Mutating a minibinder against the ZNF18 SCAN box domain

The target is the SCAN box domain of human zinc finger protein 18: RQLFRQFRYQVMSGPHETLKQLRKLCFQWLQPEVHTKEQILEILMLEQFLTILPGEIQMWVRKQCPGSGEEAVTLVESLKGDP

The starting binder, which serves as the first template, is: SEEEEEEIREAVELLREYARAVIDALVALVRKGKMSRREARETGFRIFENLKDLAAEFFPGAEEALEKVVKRYRKKLKRKLS

Predicted complex (target, then binder):
Amino acid sequence: RQLFRQFRYQVMSGPHETLKQLRKLCFQWLQPEVHTKEQILEILMLEQFLTILPGEIQMWVRKQCPGSGEEAVTLVESLKGDP
Amino acid sequence: SEEEEEEIREAVELLREYARAVIDALVALVRKGKMSRREARETGFRIFENLKDLAAEFFPGAEEALEKVVKRYRKKLKRKLS
């Protein structure tokens, strides 16, 4: 849990720390022997998508464990945010 | 080949799915006051390139089709944020 949150914050902050955190998550999330090439790409695309969200919103969305970009968008659209 | 053509189609559809999700999320964030229009445009353009580059690494034969998708979705984002 802690490593997952640290990865979210560090993807945009620095290449050295990002590489260390990415390697740990790849061994946990990406099991290359189990996943197809398309499935791995989808996981990485979802991660890229989540990085566009502002910090507090990103943390909250990640806690909901969305399985797809569509699920993540639904969560974002459900936020209370009157102008 | 038919297998290669199917892989290209799948890569394009996946990019379309996530490009659409990016636009929808950025528009929602702007409308909710969580992001400026300029920030949303810059973020979207950067992420479209990142998503395309990822897909092209996995499916190099799809790069031309993926570039067309990005071009279309950049225009769509600009329109939605106008």

Every structure and outcome here is a prediction, with no experimental measurement behind it.

Problem: In the binder, Glu10 lies against the target's Glu38, Leu15 against its Met45, and Met35 against its Pro54. What do the mutations E10Y, L15V and M35F do together?

Solution: Predicted affinity decreases sharply, and the template stays. The binder can no longer be placed reliably on the target, so contacts cannot show which mutation is responsible.

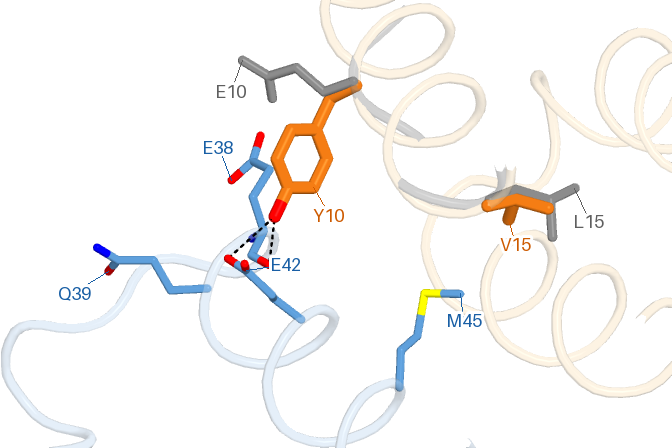
E10Y and L15V near target Glu38, Glu42 and Met45, with the old binder overlaid on the new pose; old side chains are gray, new ones orange and target residues blue. These views use one predicted model apiece and draw its polar contacts as dashes; a bond that most other predictions lack is treated as absent in the text.

Problem: On the binder's first helix, Tyr18 touches target Glu42, Met45, Leu46 and Phe49 and hydrogen-bonds to the Gly69 backbone. Binder Ala21 meets target Phe49 and Gly69, and Met35 meets Pro54. How do Y18V, A21W and M35I fare?

Solution: The step is predicted to be strongly deleterious and is dropped. No dependable complex emerges. Tryptophan may be too large for the alanine's space, but its effect is not isolated.

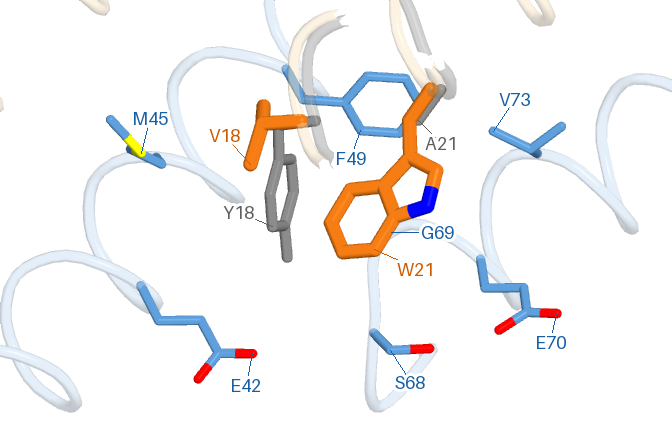
Y18V and A21W beside target Met45, Phe49, Gly69 and Val73.

Problem: Binder Glu10 sits beside the like-charged target Glu38, while Ala65, on the binder's third helix, has no lasting target contact. What follows from E10I and A65E?

Solution: Predicted affinity increases, and both mutations enter the template. Ile10 rests against target Glu38, and Glu65 stays out of contact. Relief of repulsion between two carboxylates is the likely reason, although neither mutation is tested alone.

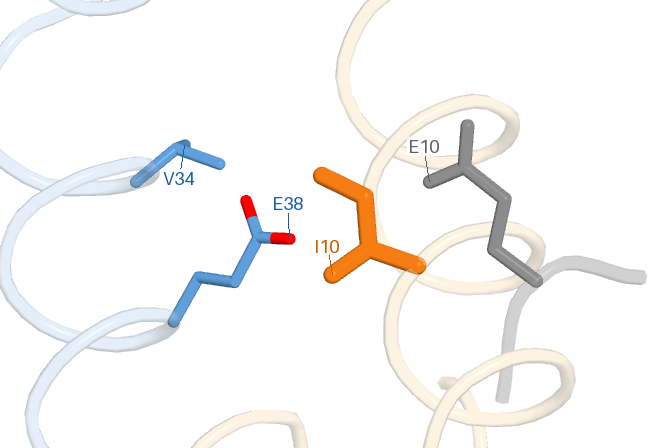
E10I beside target Val34 and Glu38.

Problem: Along the binder's first helix, Glu13 has no steady partner, Glu17 grazes target Ser68, and Ala28 grazes target Val76 and Glu77. What is the effect of E13R, E17K and A28S?

Solution: The combination is predicted to be neutral, so the template is unchanged. Arg13 forms a salt bridge with target Glu38, Lys17 pairs with target Glu42 and Glu70, and Ser28 remains peripheral. However, binder Tyr18 and Val22 lose target Phe49. That loss may offset the new pairs, or salt bridges competing with water may simply add little.

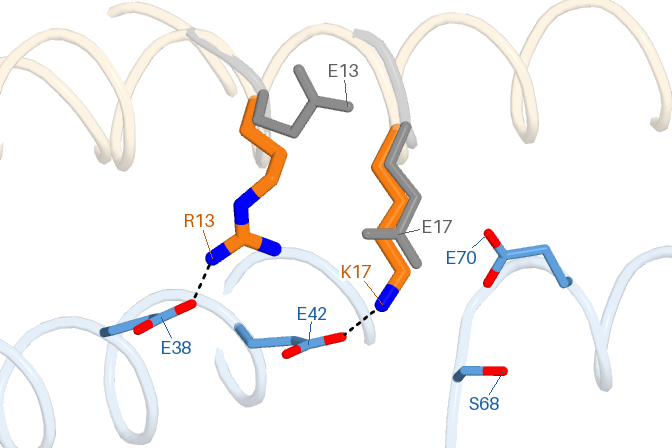
E13R and E17K with target Glu38, Glu42, Ser68 and Glu70.

Problem: Binder Tyr18 covers the target patch around Met45 and Phe49. Binder Lys32 hydrogen-bonds to the backbone of target Glu77 and Leu79, while its loop neighbor Gly33 has no steady contact. What happens with Y18V, K32Y and G33M?

Solution: These mutations are predicted to be very harmful and are discarded. The binding pose becomes uncertain. Losing the lysine's hydrogen bonds or the glycine's backbone freedom could matter, as could shrinking residue 18.

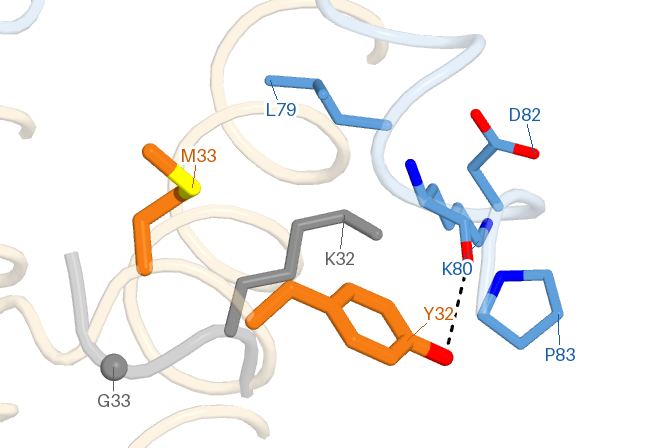
K32Y and G33M near target Leu79, Lys80 and Asp82, with the old binder overlaid on the new pose.

Problem: Binder Glu3 has no regular partner, Ile10 touches target Glu38, and Met35 reaches from a loop to target Pro54. How does the template respond to E3Y, I10N and M35W?

Solution: Predicted affinity decreases greatly, and the step is rejected. Tyr3 finds no partner, Asn10 hydrogen-bonds to target Glu38, and Trp35 lies on target Ile52 instead of Pro54. Binder Glu7 loses a salt bridge to target Lys37, while binder Leu14 and Tyr18 lose target Met45 and Phe49, respectively. The interface appears to shift at a cost the new hydrogen bond does not repay.

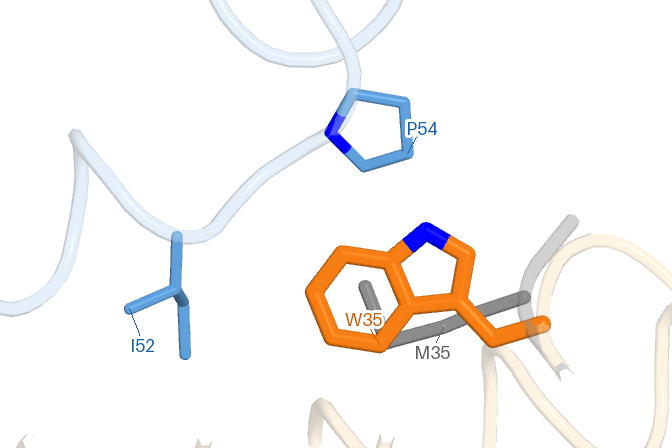
M35W with target Ile52 and Pro54.

Problem: Binder Tyr18 contacts target Met45, Leu46, Phe49 and Gly69. What does Y18N do on its own?

Solution: It is predicted to be tolerated, though the template keeps tyrosine. Asn18 retains only target Met45, and binder Leu14 loses its contact with that residue. The contacts do not explain why this costs so little. The result cautions against blaming the earlier Y18V steps on loss of the ring alone.

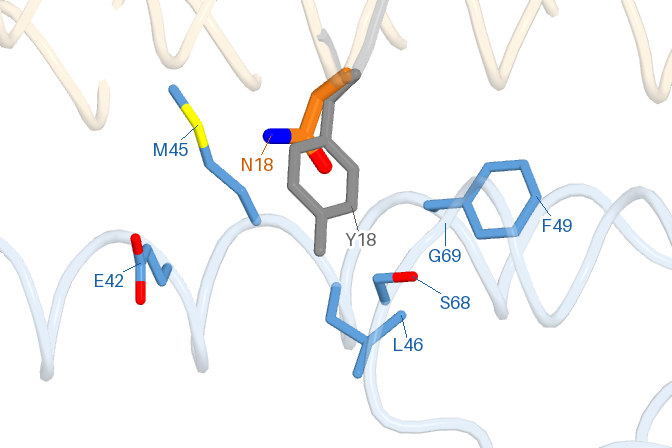
Y18N among target Met45, Leu46, Phe49 and Gly69.

Problem: Binder Leu15 leans on target Met45, Glu17 brushes target Ser68, and the binder's Gly33 has no steady partner. Where do L15Q, E17T and G33E lead?

Solution: The step is predicted to be damaging and is not kept. Gln15 scarcely reaches target Met45, and Thr17 and Glu33 make no lasting contact. Binder Leu14 also loses target Met45, and Tyr18 loses target Phe49. Poorer coverage of this hydrophobic patch is a plausible cause, though replacing the loop glycine may contribute.

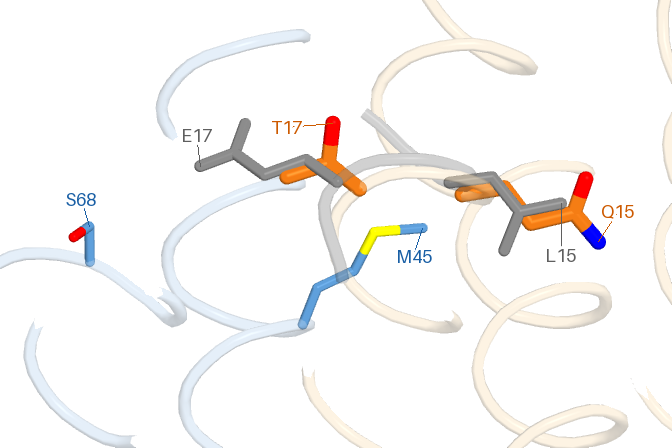
L15Q and E17T with target Met45 and Ser68.

Problem: Binder Val22 sits against target Phe49 and Ile52, while binder Tyr18 and Lys32 both hydrogen-bond to the target's backbone. What comes of Y18F, V22F and K32M?

Solution: A large decrease in predicted affinity leaves the template as it is. There is no trustworthy pose to inspect. Phe22 may crowd the interface, and the other mutations remove hydrogen-bond donors, but these effects cannot be separated.

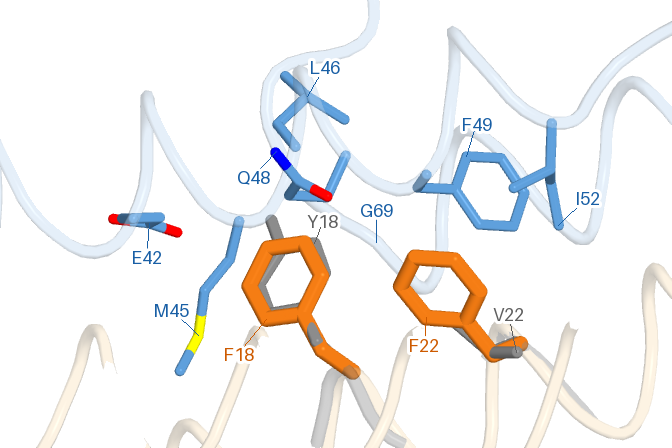
Y18F and V22F near target Met45, Gln48, Phe49 and Ile52.

Problem: What if binder Val22, touching target Phe49 and Ile52, grows by one carbon through V22I alone?

Solution: The mutation is predicted to be harmless, but brings no clear gain and is not adopted. Ile22 keeps both partners. Binder Ala55 gains target Leu41, while Ala21 loses target Phe49. The site seems to accept either branched hydrophobic residue.

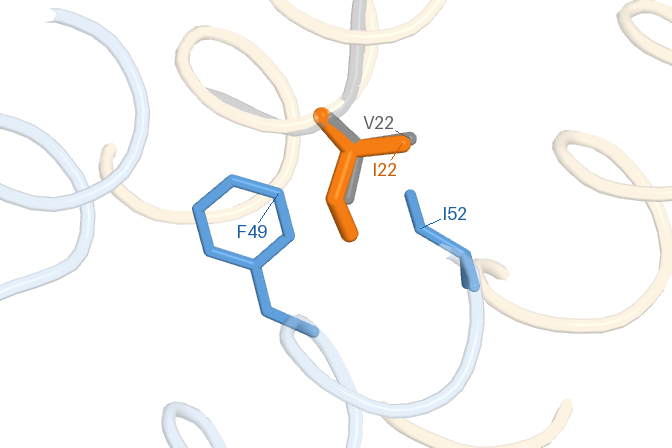
V22I against target Phe49 and Ile52.

Problem: Binder Val22 again starts against target Phe49 and Ile52, with Ala28 just reaching target Val76 and Glu77. How do V22N and A28S compare with the template?

Solution: Predicted affinity decreases, so the pair is set aside. Both new residues keep the old neighbors, but binder Tyr18 loses target Phe49 and Lys32 loses its hydrogen bond to target Leu79. Since A28S also appears in a neutral step, the likelier cause is Asn22, whose polar amide is poorly matched to hydrophobic surroundings.

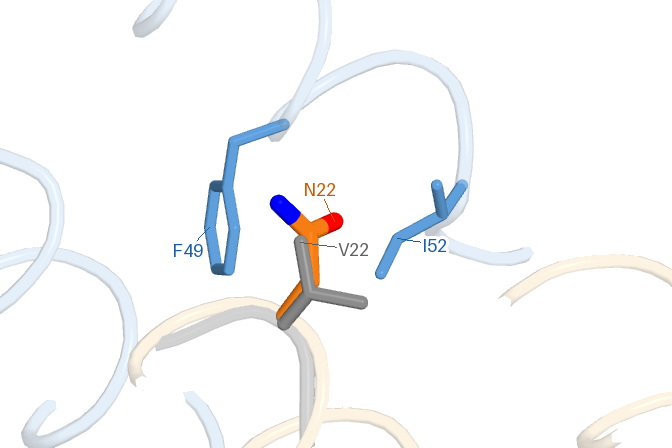
V22N against target Phe49 and Ile52.

Problem: Leu54, on the binder's second helix, touches target Leu41 and Leu44. Binder Tyr18 lies by target Met45 and Gly69, and Lys32 by target Glu77 and Leu79. What do Y18L, K32R and L54I produce?

Solution: Together they are predicted to be highly deleterious, and none is retained. The complex is too uncertain for contacts to supply a reason. K32R preserves charge and L54I preserves hydrophobicity, but all three mutations alter shape, which may disturb the fit.

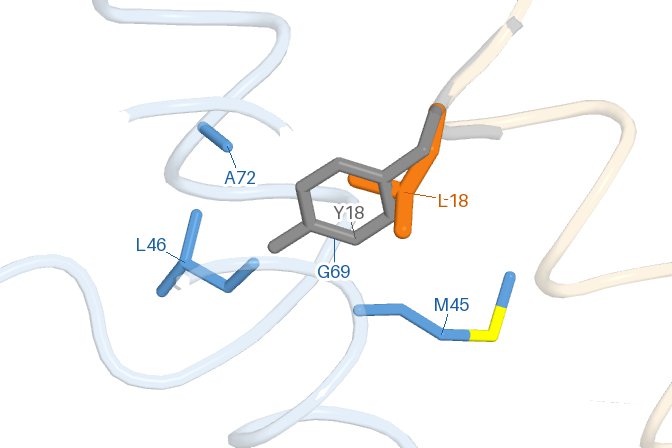
Y18L near target Met45, Leu46, Gly69 and Ala72, with the old binder overlaid on the new pose.

Problem: Binder Ile10 rests on target Glu38. What does an aromatic ring do there, with I10F as the only mutation?

Solution: It is predicted to be beneficial and joins the template. Phe10 spans target Glu38 and Glu42, and binder Phe59 gains contact with Glu38 too. The broader, uncharged side chain probably covers more of the glutamates' carbon stems without repelling their tips.

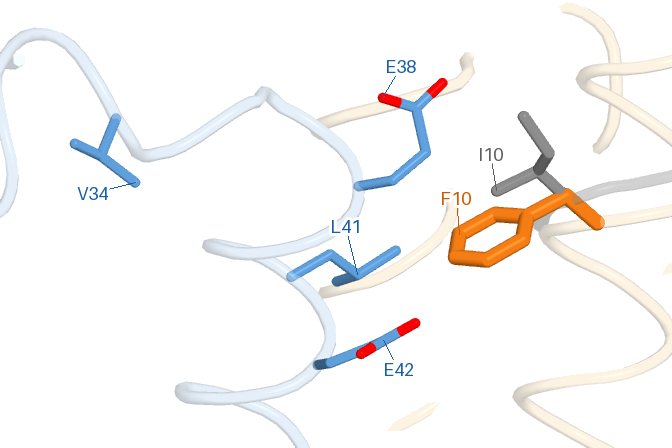
I10F with target Val34, Glu38, Leu41 and Glu42.

Problem: Asp24, on the binder's first helix, touches target Val73. In the binder's loops, Lys34 meets target Ile57, and Phe59 meets target Lys37, Glu38 and Leu41. What is the result of D24R, K34F and F59Y?

Solution: Predicted affinity increases, and all three are carried forward. Arg24 keeps target Val73 and forms salt bridges with Glu70 and Glu77. Phe34 touches target Leu79 as well as Ile57, and Tyr59 hydrogen-bonds to target Glu38 while staying on Lys37 and Leu41. Complementary charge, wider hydrophobic contact and the added hydroxyl could each help, and their shares are unknown.

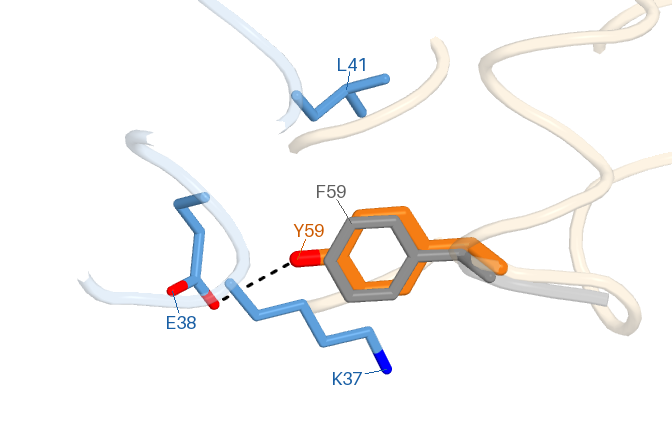
F59Y with target Lys37, Glu38 and Leu41.

Problem: Binder Leu14 contacts target Leu41, Glu42 and Met45, while its neighbor Leu15 now only skims Met45. How do L14V and L15I fare?

Solution: The pair is predicted to be neutral, and the template keeps both leucines. Val14 holds only target Met45, which Ile15 now contacts more fully, and binder Phe10 loses target Glu42. Gains, including a salt bridge from binder Lys32 to target Asp82, may balance the losses.

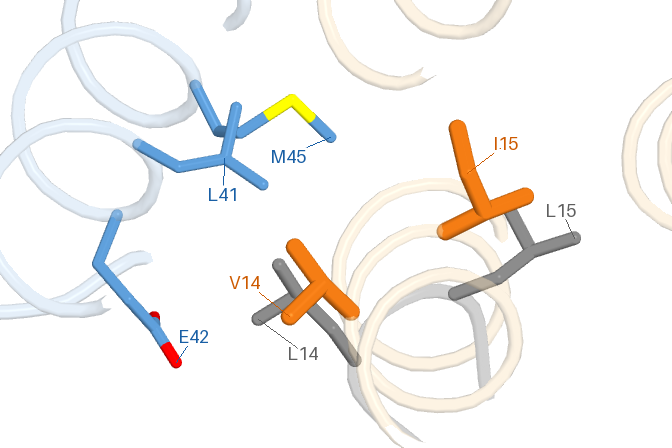
L14V and L15I with target Leu41, Glu42 and Met45.

The best design overall carries E10F, D24R, K34F, F59Y and A65E, and its predicted affinity is far above that of the start: SEEEEEEIRFAVELLREYARAVIRALVALVRKGFMSRREARETGFRIFENLKDLAAEFYPGAEEELEKVVKRYRKKLKRKLS

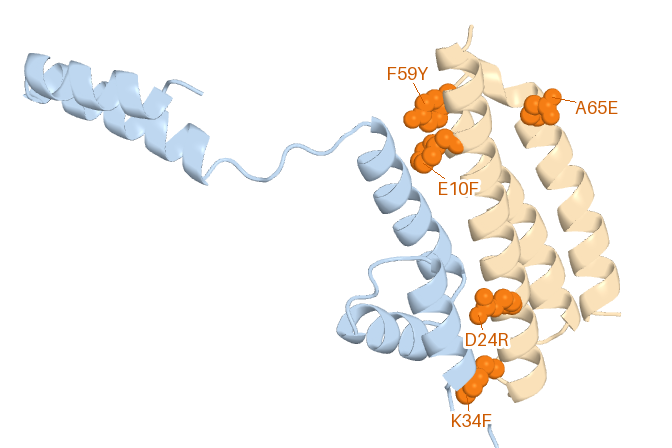
The whole final complex, with the target pale blue, the binder pale orange and side chains that differ from the start as orange spheres.

The predictions favor a hydrophobic binder face over the target's Leu41, Leu44, Met45, Phe49 and Ile52. Binder Leu14, Ala21, Val22, Ala25 and Leu26 supply it from the first helix, and Ile47, Leu51, Leu54 and Phe58 from the second, though several are never varied. Position 22 accepts valine or isoleucine, and position 18 tolerates asparagine despite tyrosine's broad contacts.

Around this face, the clearest preference is for phenylalanine at binder position 10, over target Glu38 and Glu42. Also favored, as a group, are Arg24 between target Glu70 and Glu77, Phe34 against target Ile57 and Leu79, and Tyr59 beside target Glu38. Extra positive charges at binder positions 13 and 17 show no predicted gain in the combination tried.

The predictions argue against an acid at binder position 10 and polar residues at 15 or 22. They also favor keeping binder Ala21, Lys32, Gly33 and Met35, since every step that replaces one lowers predicted affinity, although always alongside other mutations.